Editing a minibinder against orotate phosphoribosyltransferase

The target is orotate phosphoribosyltransferase from a Bdellovibrionales bacterium.

Target sequence: MNSDIREIFEKITEYYDVPLRLSSRCEAKVYYRVEDLTSDDIDVCSEYIAERITNVCQPSLPEVLINLHGNFTGLAATLARELAPRGESLEVVSLEQIEAGNGIATRLKGANVVLVNDVITTARSCLEAHTKTTLMGASVLCWAALIDRTFGPGPVPVVASFTGAPINLLEEIP

Starting binder sequence: MSEERRKAVRKAFKILKARFPGMPDRYIYRAIEVFMENADGPEDFVTIVAFVTNIFRRYRRRR

All structures and binding outcomes here are computed predictions, and none has been measured in the lab.

Problem: The first step pairs Y27->R with N38->Q in the binder's second helix. Y27 rests against the target's A123, L127, G154 and P155, and N38 against its K132. Do these substitutions weaken predicted binding?

Solution: Yes, sharply. The variant has no reliable bound pose, so the starting design remains the parent sequence. Arginine probably suits the largely nonpolar patch under Y27 poorly, though N38->Q may share the blame.

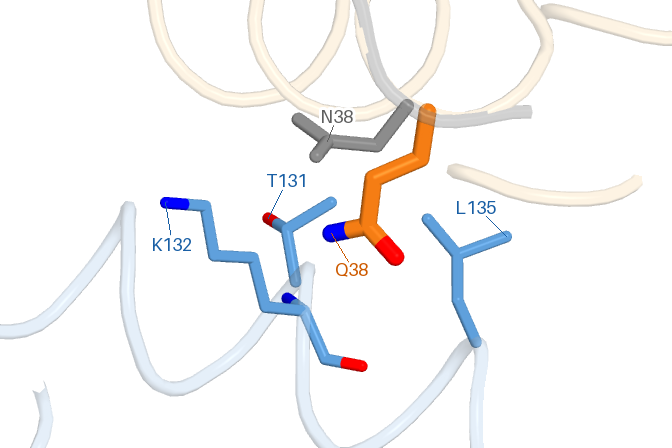
N38->Q near the target's T131, K132 and L135, with the old side chain gray, the new one orange and target residues blue. In every panel, a dashed line is a polar contact in that particular model; the text follows the consensus of the predictions, so the two can differ.

Problem: Binder loop residue M23 touches the target's G154, while R58, in the binder's tail, grazes the target's V140, L141 and P155. Should M23->L and R58->Y go into affinity maturation?

Solution: No, together they are predicted to undermine binding severely, leaving no trustworthy complex. Branched leucine may fit less easily than flexible methionine, or a rigid ring may crowd position 58. This step cannot separate the two.

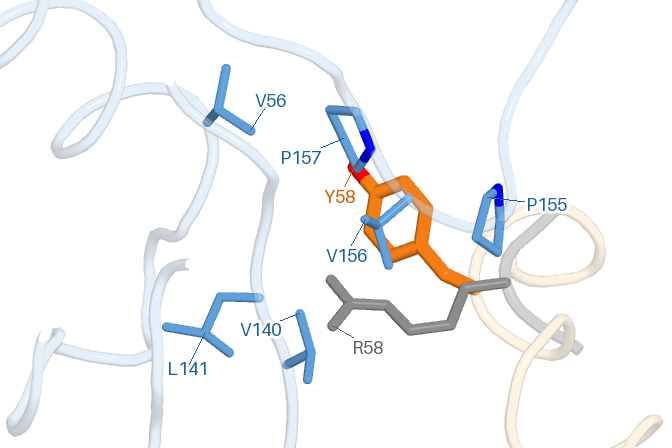
R58->Y with the target's V140, L141, P155 and V156.

Problem: F56, in the binder's third helix, lies against the target's P155. Does F56->M make the binder stickier?

Solution: No, it is predicted to be far less sticky, with no dependable pose. Aromatic rings stack well against proline, and methionine keeps the hydrophobic character but loses the flat face that this spot seems to need.

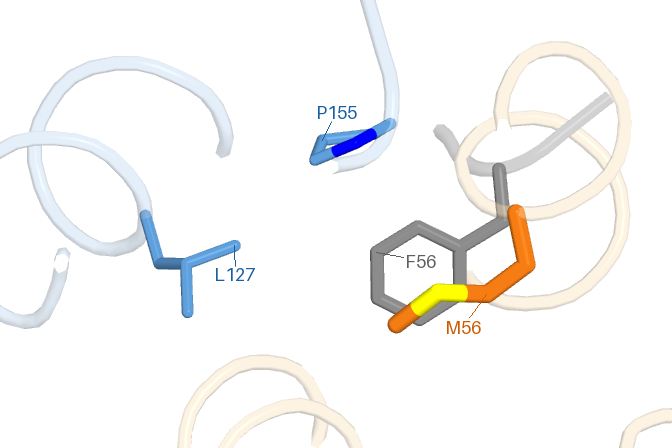
F56->M beside the target's L127 and P155.

Problem: F56->I replaces the same ring on the target's P155 with a branched side chain. Is predicted binding up, down or flat?

Solution: Down, by a lot, and the binder's placement becomes uncertain. Isoleucine is also nonpolar, so the likely issue is shape: it cannot cover proline as phenylalanine does.

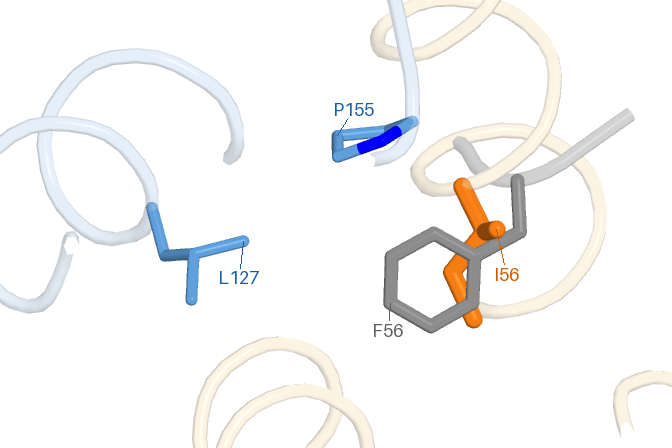
F56->I next to the target's L127 and P155.

Problem: F35, in the binder's second helix, contacts the target's L135, while R63 at the binder's end has no lasting target contact. Do F35->Y and R63->Q weaken binding?

Solution: No, they strengthen predicted binding, and this variant becomes the parent sequence. Y35 keeps the contact with L135, Q63 stays free of the target, and the binder's R62 now meets the target's P153. Tyrosine preserves the ring while adding a hydroxyl, and removing a charge might help the arginine-rich tail settle. Neither substitution can be credited alone.

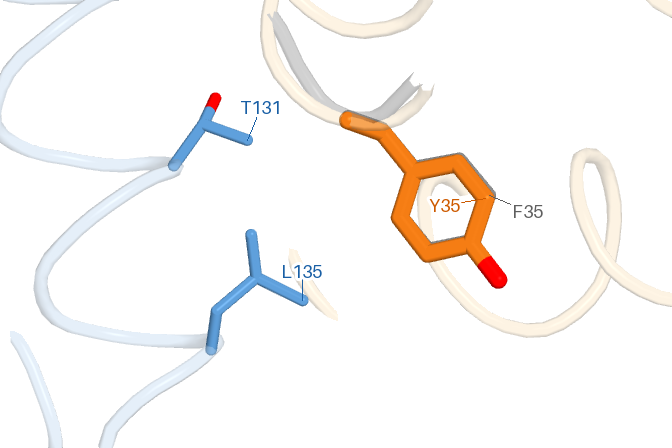
F35->Y with the target's T131 and L135.

Problem: The binder's N38 sits against the target's K132. Should N38->L go into affinity maturation?

Solution: No, it appears very damaging to predicted binding, and no credible pose emerges. Leucine is close to asparagine in size but has no polar group, which may make it a poor neighbor for a charged lysine. The earlier glutamine variant also lost, so polarity may not suffice, although Y27->R clouds that comparison.

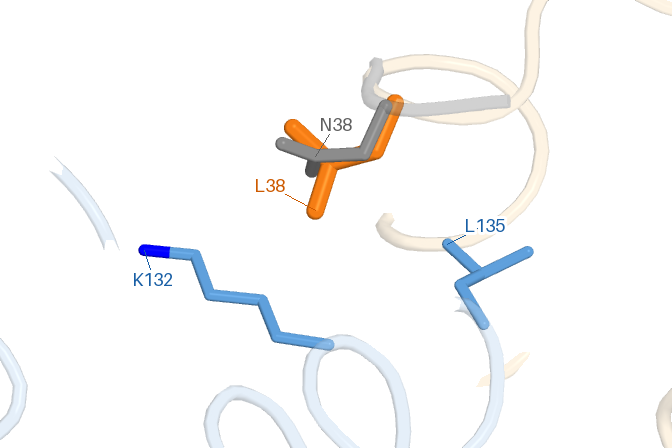
N38->L near the target's K132 and L135.

Problem: In the binder's second helix, A31 brushes the target's T131, and E33 makes only slight contact with the target's R124 in this parent. Do A31->R and E33->D make the binder stickier?

Solution: No, the model makes it much less sticky and cannot place it with confidence. Arginine may need more room than position 31 offers. Aspartate keeps the negative charge but has less reach and favors helices less, so either change could be responsible.

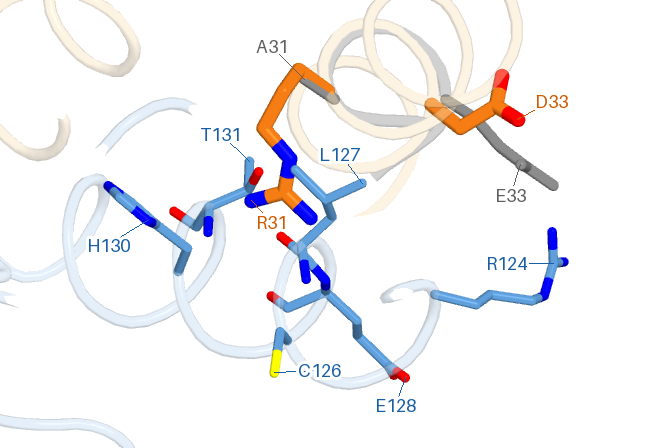
A31->R and E33->D facing the target's R124, L127, E128 and T131.

Problem: The binder's Y27 covers the target's A123, L127, G154 and P155. Its R30 lies along the target's L127 and like-charged R124, hydrogen bonds to the R124 backbone and forms a salt bridge with the target's E128. With Y27->H and R30->L, is predicted binding up, down or flat?

Solution: Far down, with no reliable complex. Leucine can supply neither of arginine's polar interactions, and histidine is a smaller, more polar ring than tyrosine. Both losses plausibly matter.

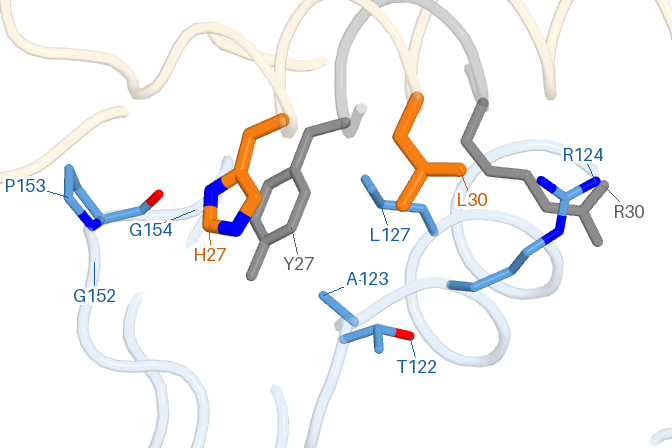
Y27->H and R30->L among the target's A123, R124, L127 and G154.

Problem: Binder loop residues P24 and R62 both touch the target's P153, and R62 also reaches its G152. Do P24->E and R62->Q weaken predicted binding?

Solution: Yes, greatly, and the bound pose becomes doubtful. Losing proline may loosen the loop leading into the second helix, while glutamine offers less length to lay along the target's loop. Their separate effects are unknown.

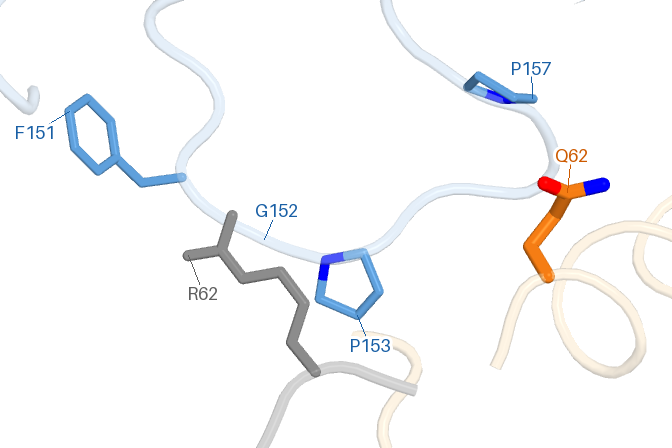
R62->Q near the target's F151, G152 and P153.

Problem: The binder's A31 skims the target's T131, and I55, in its third helix, presses against the target's H130, T131 and T134. Should A31->T and I55->Y go into affinity maturation?

Solution: No, the prediction is much worse and gives no convincing pose. Both substitutions add bulk near T131, so crowding against the target's helix is a reasonable guess.

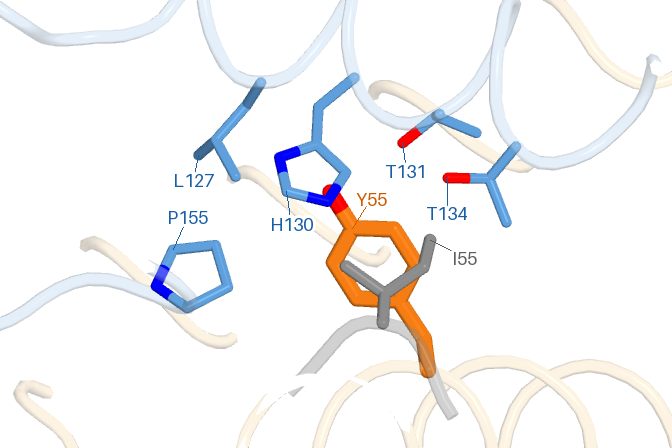
I55->Y beside the target's H130, T131 and T134.

Problem: F56->V puts a small nonpolar side chain where the binder's ring meets the target's P155. Does it make the binder stickier?

Solution: No, it is expected to be far less sticky, again without a dependable pose. Methionine, isoleucine and valine have each fared badly here as lone substitutions, which suggests that the ring's size and shape matter, whether for covering P155 or for supporting the binder's own fold.

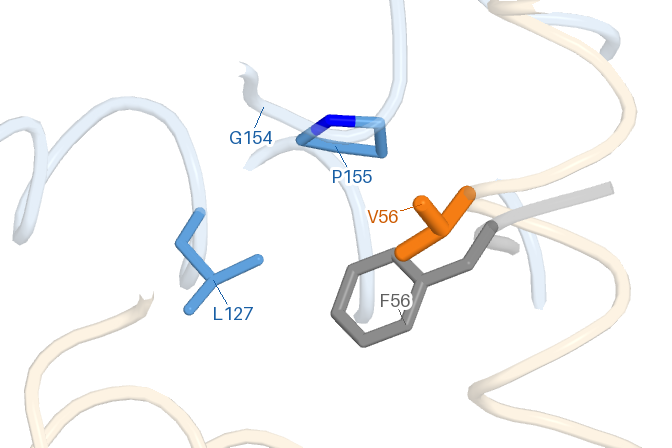
F56->V with the target's L127, G154 and P155.

Problem: The binder's I55 contacts the target's H130, T131 and T134, and its tail residue Y59 leans on the target's P153. With I55->M and Y59->W, is predicted binding up, down or flat?

Solution: Flat, so the parent sequence stays. M55 keeps H130 and T131 but lets go of T134. W59 only grazes P153, G154 and P155, and the binder's R62 loses its hold on G152 and P153. The substitutions could both be neutral, or they could offset each other.

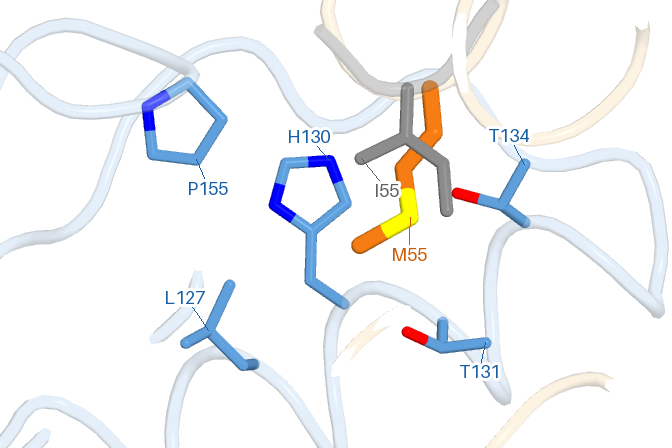
I55->M against the target's H130, T131 and T134.

Problem: The binder's M23 touches the target's G154. R26, in its second helix, hydrogen bonds to the backbone of the target's T122 and rests on the target's L169. Do M23->L and R26->E weaken binding?

Solution: Yes, predicted binding falls steeply and no pose can be trusted. Glutamate reverses the charge and cannot donate arginine's hydrogen bond. However, M23->L has now appeared in two losing pairs and may itself be harmful.

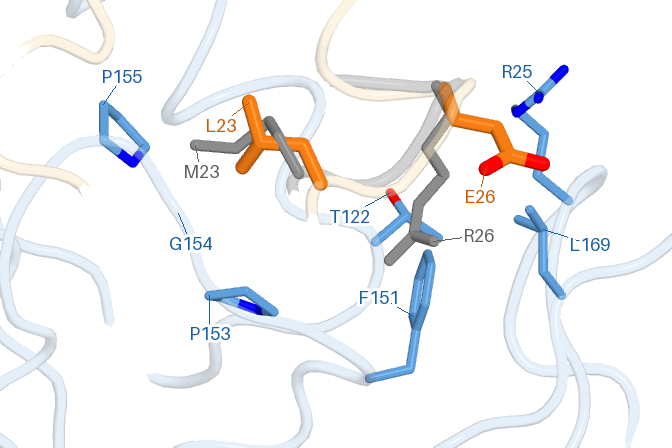
M23->L and R26->E near the target's T122, G154 and L169.

Problem: I55->K places a long, charged binder side chain where isoleucine meets the target's H130, T131 and T134. Should it go into affinity maturation?

Solution: No, it is predicted to hurt binding badly, leaving the complex unresolved. Methionine has a similar unbranched shape and was tolerated in the paired step, so the likely cost is burying a charge with no acidic partner among those residues.

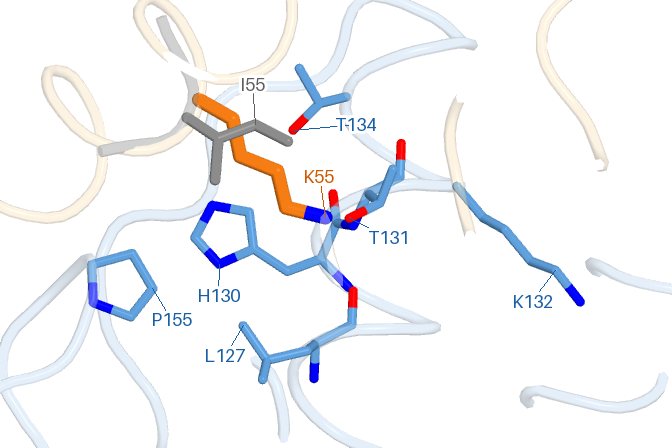
I55->K beside the target's L127, H130, T131 and T134.

Problem: The binder's Y27 sits on the target's A123, L127, G154 and P155, while its R58 lightly touches the target's L141 and P155. Do Y27->E and R58->Y make it stickier?

Solution: No, predicted stickiness drops heavily, with no reliable placement. Glutamate brings a charge to a mostly nonpolar patch, and each replacement of Y27 has been part of a large loss. None was made alone, though, and R58->Y also belonged to an earlier losing pair.

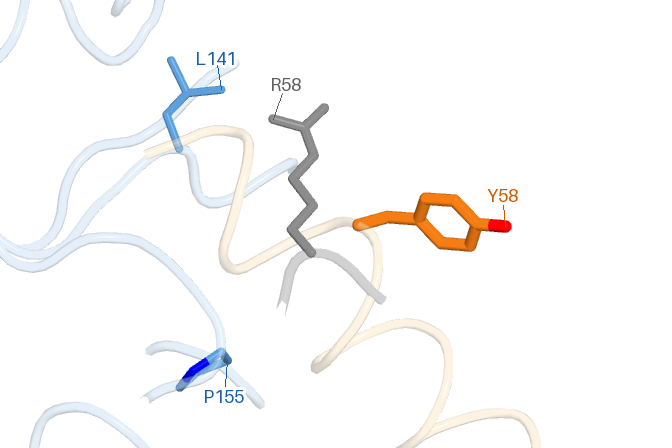
R58->Y near the target's L141 and P155.

Problem: This step makes I55->M by itself, at the binder position touching the target's H130, T131 and T134. Is predicted binding up, down or flat?

Solution: Up, substantially, and this variant becomes the parent sequence. M55 nestles against H130 and T131 and makes a backbone hydrogen bond to H130, while the binder's R57 gains a hydrogen bond to the target's S139. A flexible, uncharged side chain may let the end of the helix seat better. Since the same substitution was flat alongside Y59->W, the tryptophan probably cancelled its benefit.

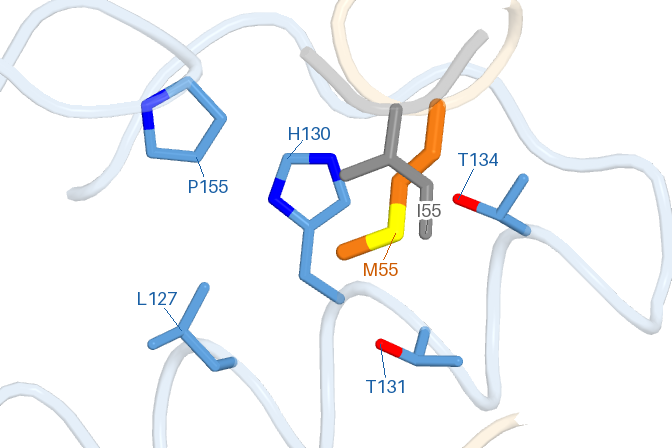
I55->M with the target's L127, H130, T131 and T134.

Problem: In this parent, the binder's R26 lies on the target's L169 and I173, and F51, in its third helix, covers the target's T131, T134 and L135. Do R26->F and F51->M weaken predicted binding?

Solution: Yes, markedly, so the parent sequence is kept. F26 retains L169 and I173 and adds R124, but M51 merely brushes L135. The binder's P24 picks up the target's F151 and G152, and its Y27 shifts from P155 to P153. Meanwhile R30 loses its hydrogen bond to the R124 backbone, and M55 no longer rests on H130. The new contacts apparently cannot make up for a looser grip on the target's helix, though neither substitution is isolated.

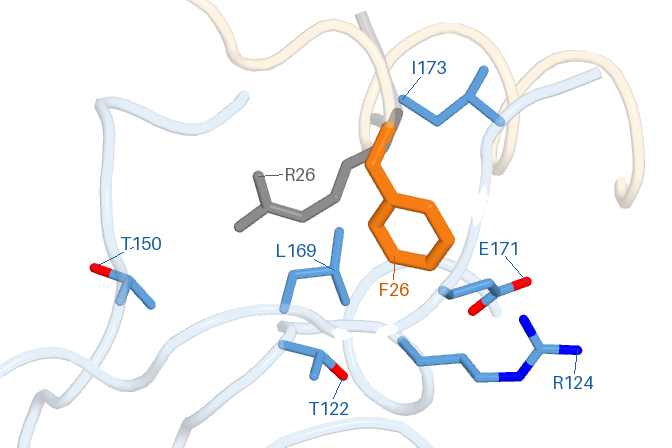
R26->F near the target's R124, L169 and I173.

The best design overall carries F35->Y, I55->M and R63->Q. It has a confidently modelled interface and is predicted to bind far better than the starting design.

Final binder sequence: MSEERRKAVRKAFKILKARFPGMPDRYIYRAIEVYMENADGPEDFVTIVAFVTNMFRRYRRRQ

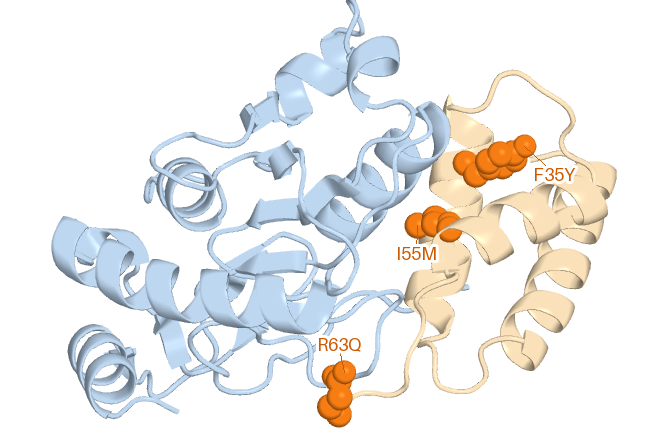
The final complex, with the target pale blue, the binder pale orange and the side chains that differ from the start shown as orange spheres.

The predictions favor a binder that grips both the target's helix around R124 to L135 and its loop around P153 to P155. On the helix, they favor flexible, uncharged methionine at binder position 55, the clearest single gain, with the best design also placing aromatic rings at 35 and 51 against L135. On the loop, they favor phenylalanine at 56 and, less certainly because it was only changed in pairs, tyrosine at 27.

The polar contacts of the best model also look worth keeping. The binder's R30 and E33 form salt bridges with the target's E128 and R124, respectively, and its small, polar N38 sits by K132. In the tail, R57 hydrogen bonds to the target's S139, R58 to the L141 backbone, and the Y59 backbone to that of P155.

The predictions argue most directly against methionine, isoleucine or valine at binder position 56, lysine at 55, leucine at 38 and, alongside M55, tryptophan at 59. Paired substitutions add weaker warnings against charge at 27, bulk at 31, leucine at 23, tyrosine at 58, and replacing P24, R26, R30, E33, F51 or R62.